A loop cysteine, followed directly by a proline, sat beside the helices that form most of this binding site. The target was a UPF0033 domain-containing protein from Alphaproteobacteria, and the binder was a 122-residue nanobody.

Target sequence: MTEKSVSLRGLKCPLPALKTRKLLAGLAAGDTLTIECTDPLAAIDIPNLLRETGDTLDSSAKDGGVLTFTIRKR

Starting nanobody: EVQLVESGGRLVRTGGSLRLSCAASGFTISTFIMGWFRQAPGKEREVVAAISPSGDLTWHADSVKGRFTISRDNAKNTVYLQMNSLKPEDTAVYYCAAFSHSLRGDRAYSYWGQGTQVTVSS

All structures and binding outcomes were computed, and none was checked by experiment. Numbering runs sequentially along each chain, not by an antibody scheme.

In the starting model, the nanobody's CDR3 covered that cysteine and proline, target C13 and P14, and reached target R21 and K22. CDR1, CDR2 and part of the framework met a hydrophobic patch of target P40, L41 and I44, with CDR2 extending to target R51.

## Mutant 1: position 99

Flagging F to Y at position 99: predicted to be looser than the starting design. In CDR3, F99 had rested against target C13, P14 and L41. Tyrosine kept C13 and L41 but lost the proline, perhaps because the ring shifted to accommodate a hydroxyl in nonpolar surroundings. The starting sequence remained the working design.

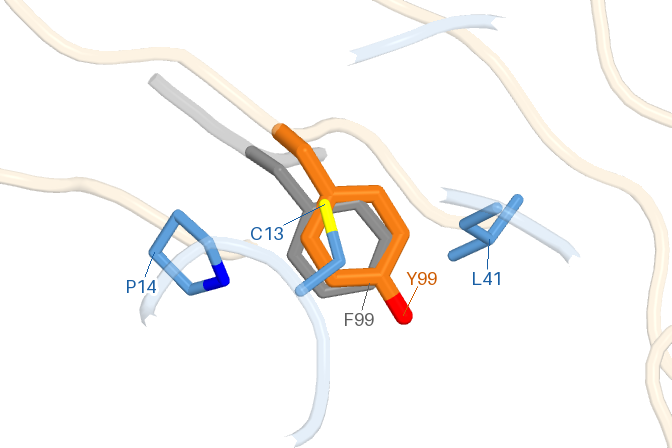
F to Y at position 99, with the old side chain in gray, the new one in orange, and target C13, P14 and L41 in blue. The close-ups each come from a single predicted structure, whose polar contacts are dashed; the text follows the consensus of the predictions, so the two can differ.

## Mutant 2: positions 52 and 109

Bottom line on S to D at position 52 with Y to L at position 109: poorer predicted binding. In CDR2, S52 had only grazed target I44 and N48, whereas aspartate formed a salt bridge with target R51. Both side chains at CDR3 position 109 merely brushed target P14, and binder D106 stopped packing against target K22. The new salt bridge was not enough to carry the pair, and neither mutation was kept.

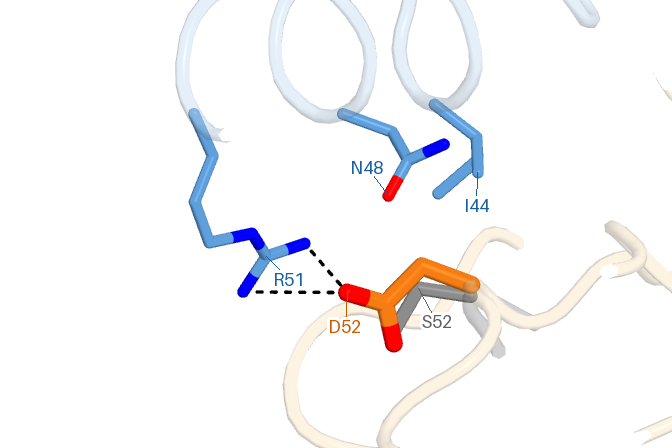
S to D at position 52, with target I44, N48 and R51.

## Mutant 3: positions 33 and 53

All told, the mutant with I to G at position 33 and P to S at position 53 was predicted to bind far more weakly. I33 in CDR1 had lain against target I44 and D45, and P53 in CDR2 against target N48. The mutant could not be placed reliably. Both mutations remove nonpolar surface and free the backbone, so either may have unsettled the interface.

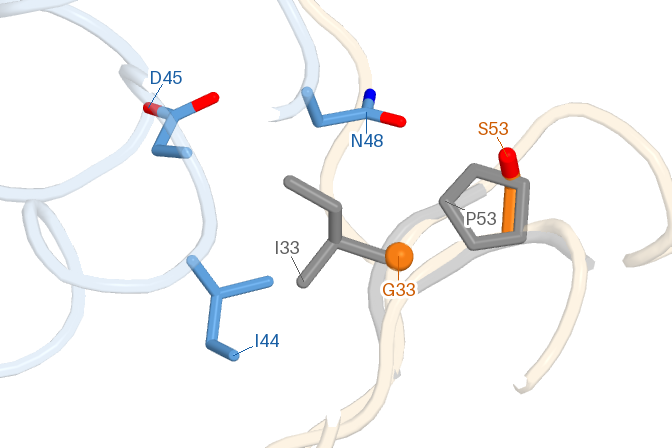
I to G at position 33 and P to S at position 53, laid onto the earlier design's pose, with target I44, D45 and N48.

## Mutant 4: position 99

For F to L at position 99, the computed affinity declined. Leucine held target C13 but let go of P14 and L41. Binder W59 picked up target L41, while framework V47 lost target P40. Hydrophobicity alone seemed insufficient here, probably because leucine cannot span the surface that a flat ring covers.

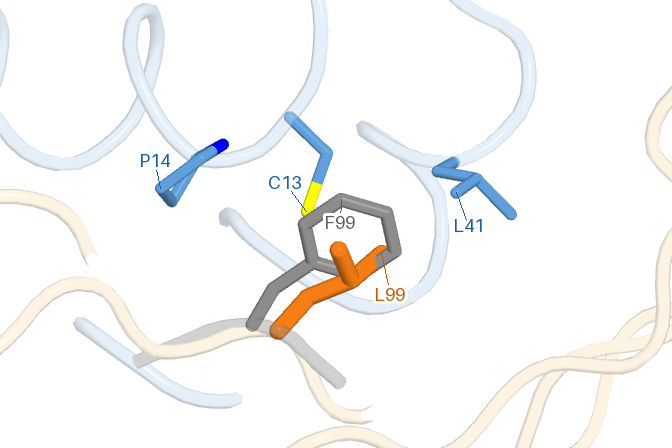
F to L at position 99, with target C13, P14 and L41.

## Mutant 5: positions 50 and 57

Binding after A to L at position 50 and L to V at position 57 was predicted to be much weaker. In CDR2, A50 had sat just within reach of target L41 and I44, and L57 had leaned on target R51. No dependable pose emerged. Leucine may have crowded the hydrophobic patch, though the shorter valine could also have contributed.

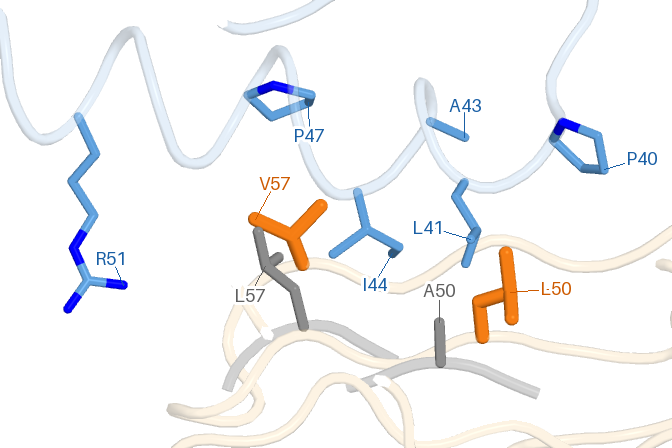
A to L at position 50 and L to V at position 57, with target P40, L41, I44, P47 and R51.

## Mutant 6: position 33

Flagging I to W at position 33: expected to be far looser than the working design. Isoleucine had fitted against target I44 and D45, but with tryptophan the complex had no trustworthy arrangement. The indole was probably too bulky for the space between CDR1 and the target helix.

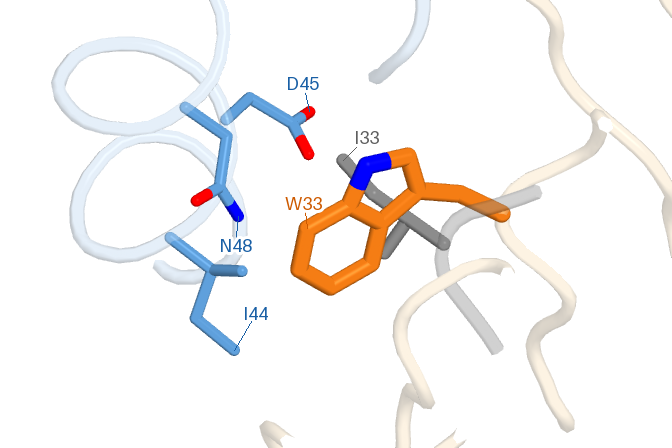
I to W at position 33, with target I44, D45 and N48.

## Mutant 7: positions 56 and 99

Bottom line on D to I at position 56 with F to Y at position 99: poorer modeled binding. The salt bridge from D56 in CDR2 to target R51 gave way to a glancing contact, and Y99 again missed target P14. Since the tyrosine had been unfavorable alone, the cost of removing the charge could not be separated out.

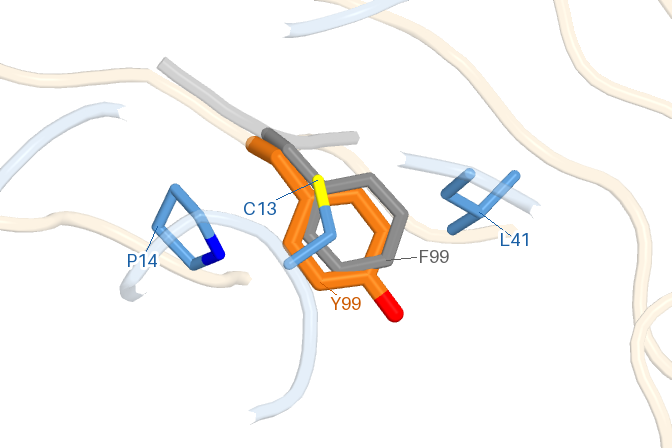
F to Y at position 99, with target C13, P14 and L41.

## Mutant 8: positions 54 and 59

All told, the mutant with S to N at position 54 and W to P at position 59 was computed to bind much more weakly. In CDR2, S54 had skimmed target R51, while W59 had covered target P40 and I44. The mutant found no convincing position. Proline removes a broad aromatic face and can distort a strand, making it the likelier cause, although it was not tested alone.

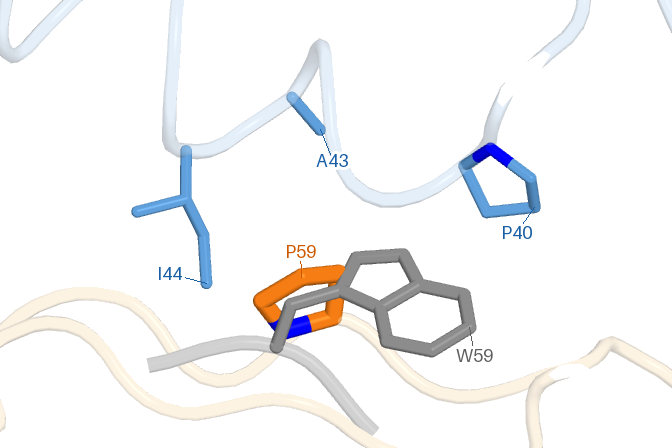
W to P at position 59, with target P40, A43 and I44.

## Mutant 9: position 103

For L to E at position 103, the predicted affinity improved. L103 in CDR3 had packed against target R21, which glutamate hardly reached, and binder D106 lost its packing against target K22. These contacts did not explain the gain, though longer-range attraction to the basic R21 and K22 was possible. This mutant became the working design.

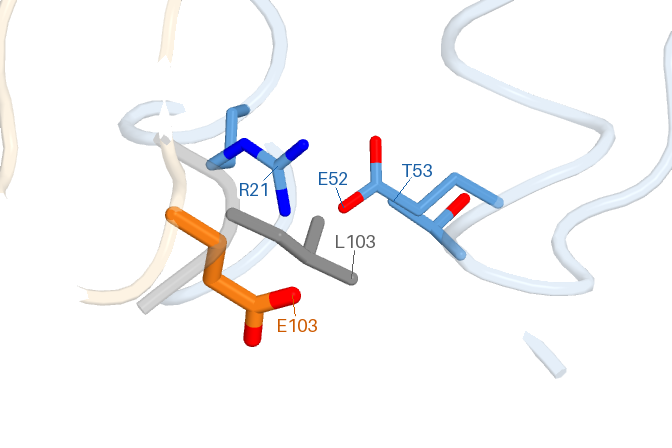
L to E at position 103, with target R21, E52 and T53.

## Mutant 10: positions 99 and 103

Binding after F to Y at position 99 and E to Y at position 103 was much weaker in the model. Y99 once more lacked target P14, and Y103 gave up the negative charge without finding a stable partner. Binder I33 gained target N48, while binder A50 lost target L41. Both mutations may have contributed, and neither was carried forward.

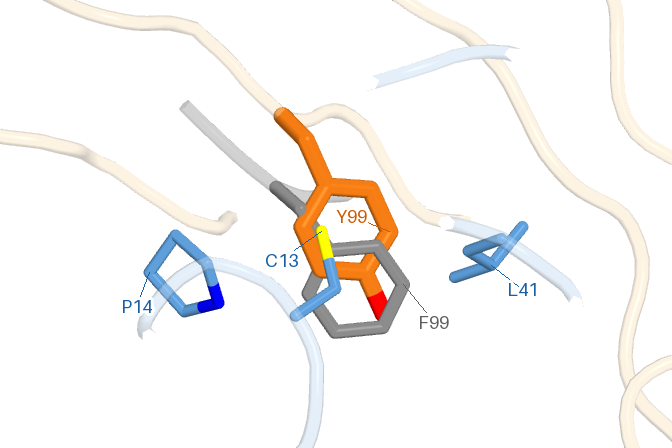
F to Y at position 99, with target C13, P14 and L41.

## Mutant 11: position 52

Flagging S to W at position 52: predicted to be far looser than the working design. The serine had only a marginal contact with target I44, yet the mutant could not be positioned with any certainty. A light contact need not mean spare room, and tryptophan probably did not fit between CDR2 and the helix.

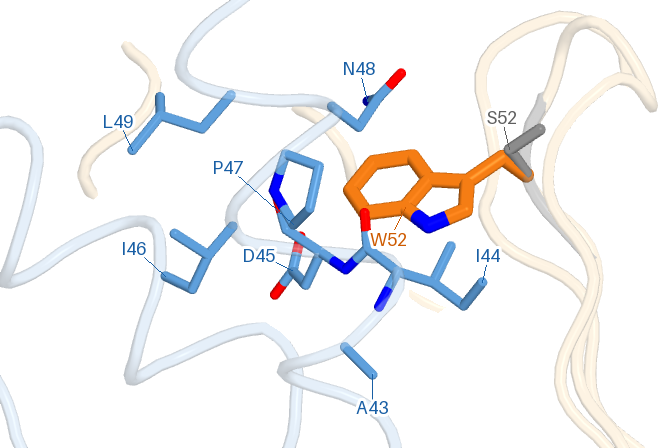
S to W at position 52, laid onto the earlier design's pose, with target residues A43 through L49.

## Mutant 12: position 99

Bottom line on F to L at position 99, now alongside binder E103: much poorer predicted binding. As before, leucine retained only target C13, dropping P14 and L41, and binder V47 came away from target P40. The same losses in a second background strengthened the case for phenylalanine.

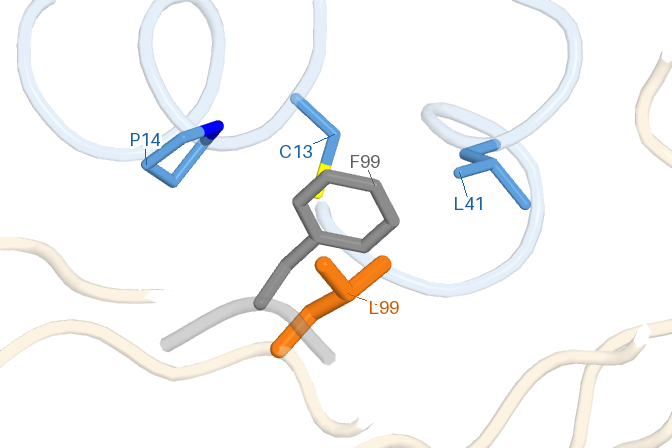
F to L at position 99, with target C13, P14 and L41.

## Mutant 13: positions 105 and 110

All told, the mutant with G to E at position 105 and S to R at position 110 was predicted to bind more strongly. Neither CDR3 position had held a lasting target contact, and E105 still made none. R110, however, hydrogen-bonded to the backbone of target K12 and C13 and lay against P14. Binder H101 also gained target P14, and binder D106 formed a salt bridge with target K22.

Arginine's long reach and hydrogen-bond donors suit the exposed carbonyls of a loop. That made it the more plausible contributor, but an indirect role for E105 remained open. Both mutations entered the working design.

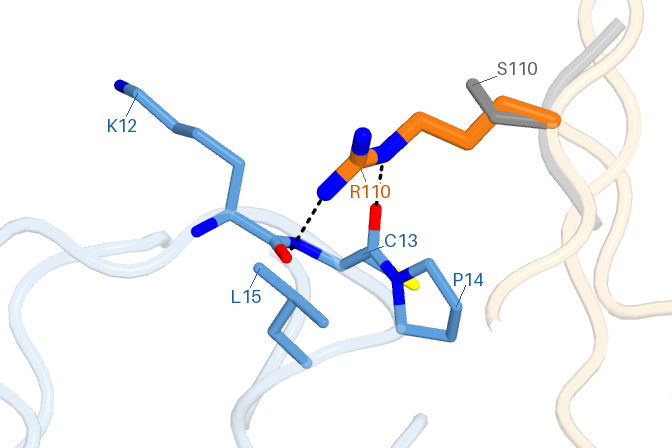
S to R at position 110, with target K12, C13, P14 and L15.

## Mutant 14: positions 101 and 103

For H to Y at position 101 with E to L at position 103, the computed affinity improved. Tyrosine preserved histidine's contacts with target P14, A17 and L18 and its hydrogen bond to R21, and added packing against that arginine. E103 had by now settled against target R21, and the restored leucine reached both R21 and K22. Binder F99 lost target L41.

Arginine and lysine have long nonpolar stems, and covering them may have outweighed the lost charge. Since glutamate had earlier beaten leucine, the preference at position 103 might depend on its neighbors, or tyrosine might have carried the pair. Both mutations were kept.

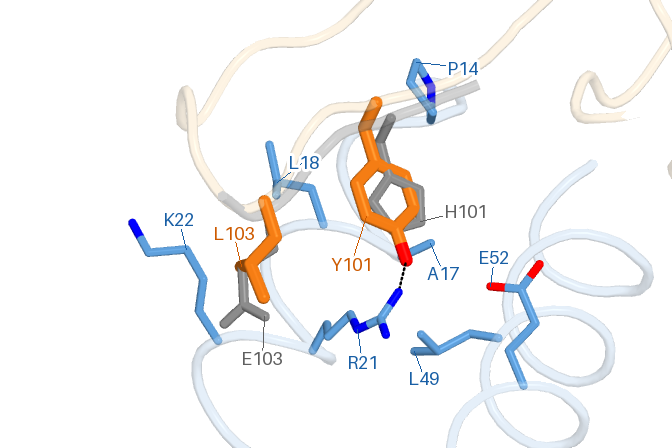
H to Y at position 101 and E to L at position 103, with target P14, A17, L18, R21 and K22.

## Mutant 15: position 33

Binding after I to T at position 33 was predicted to be about the same. Threonine traded packing against target I44 and D45 for a hydrogen bond to D45. Binder L57 gained target N48, and binder F99 regained target L41. A modest, branched side chain appeared to fit whether polar or not. The working design kept isoleucine.

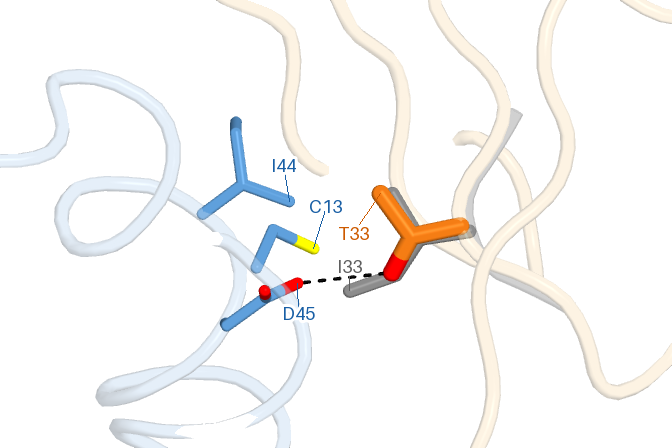
I to T at position 33, with target C13, I44 and D45.

## Mutant 16: positions 51 and 56

Flagging I to P at position 51 with D to Q at position 56: modeled as far looser than the working design. In CDR2, position 51 lost its faint contact with target I44, and position 56 its salt bridge to target R51. Binder S54 also lost a hydrogen bond to R51. New packing of binder I33 on target N48 and binder F37 on target L41 did not compensate. Proline may have distorted the loop just as glutamine removed its charge anchor.

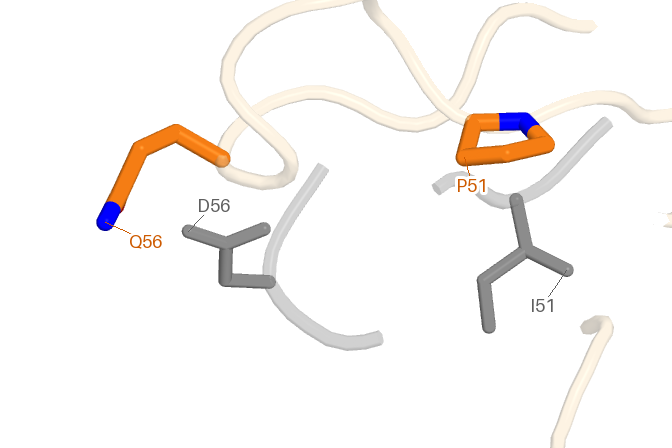
I to P at position 51 and D to Q at position 56, with the old binder laid onto the new pose and no target residue close enough to draw.

## Mutant 17: positions 57 and 106

Bottom line on L to P at position 57 with D to I at position 106: poorer computed binding. Position 57 moved from target P47 to I44, and binder S54 and D56 lost their polar links to target R51. In CDR3, I106 only brushed target L18 and K22, where aspartate had made a salt bridge to K22. Charge pairing thus suffered on both flanks, and either loss could have mattered.

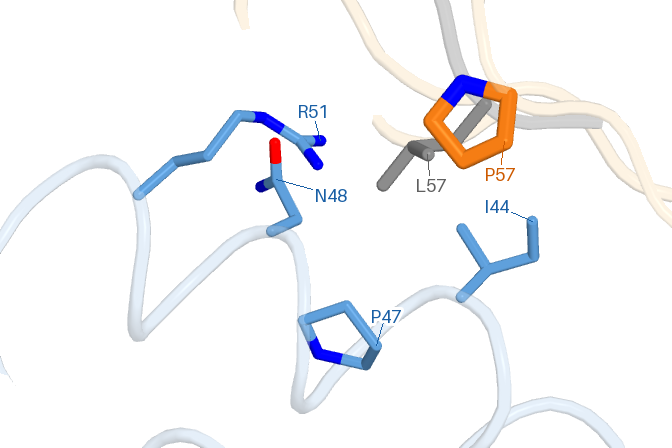
L to P at position 57, with target I44, P47, N48 and R51.

## Mutant 18: positions 101 and 110

All told, the mutant with Y to H at position 101 and R to Q at position 110 was expected to bind far more weakly. Histidine touched target A17, R21 and L49, but lacked P14, L18 and the hydrogen bond to R21. Glutamine kept the backbone bond to target C13 while losing K12 and P14. Binder F99 recovered target L41, but thinner coverage of the cysteine loop plausibly counted for more. Neither mutation was kept.

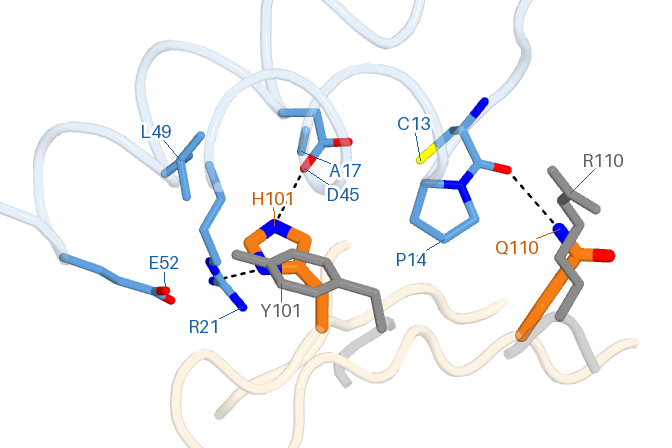
Y to H at position 101 and R to Q at position 110, with target C13, P14, A17, R21 and L49.

## The final design

Mutant 14 was the best overall, with predicted binding far better than at the start. It carried H to Y at position 101, G to E at position 105 and S to R at position 110, with position 103 back at leucine.

Final nanobody: EVQLVESGGRLVRTGGSLRLSCAASGFTISTFIMGWFRQAPGKEREVVAAISPSGDLTWHADSVKGRFTISRDNAKNTVYLQMNSLKPEDTAVYYCAAFSYSLREDRAYRYWGQGTQVTVSS

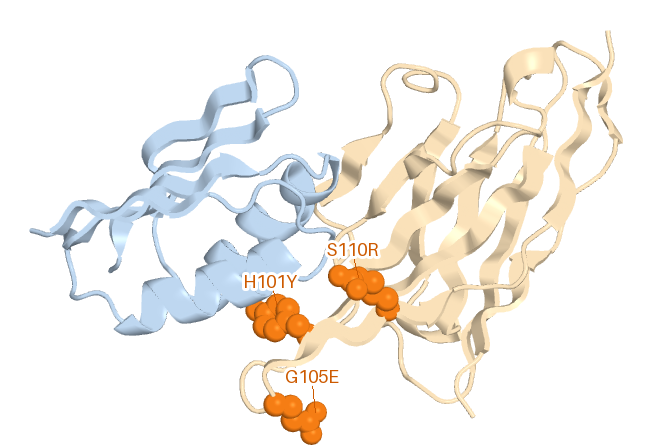
The final complex, with the target in pale blue, the binder in pale orange, and side chains that differ from the start as orange spheres.

## What this target wants

The predictions favored a CDR3 that surrounded target P14. Binder position 99 did best with phenylalanine, as tyrosine and leucine each lost the proline. The best combination added tyrosine at 101, stretching from target P14 to R21, and arginine at 110, bonding to the backbone of target K12 and C13, although neither was tested alone. Near target R21 and K22, it placed leucine at binder position 103, where glutamate had also served, and aspartate at 106.

Across the rest of the site, the models favored the original side chains. Binder V47, A50 and W59 covered the hydrophobic patch of target P40, L41 and I44, and position 33 accepted a medium, branched isoleucine or threonine. Binder P53 rested on target N48, while binder S54 and D56 held target R51 through a hydrogen bond and a salt bridge.

The predictions argued against tryptophan at binder positions 33 and 52. On the less direct evidence of paired mutations, they also disfavored glycine at 33, extra bulk at 50, proline at 51, 57 or 59, and removal of the acids facing target K22 and R51.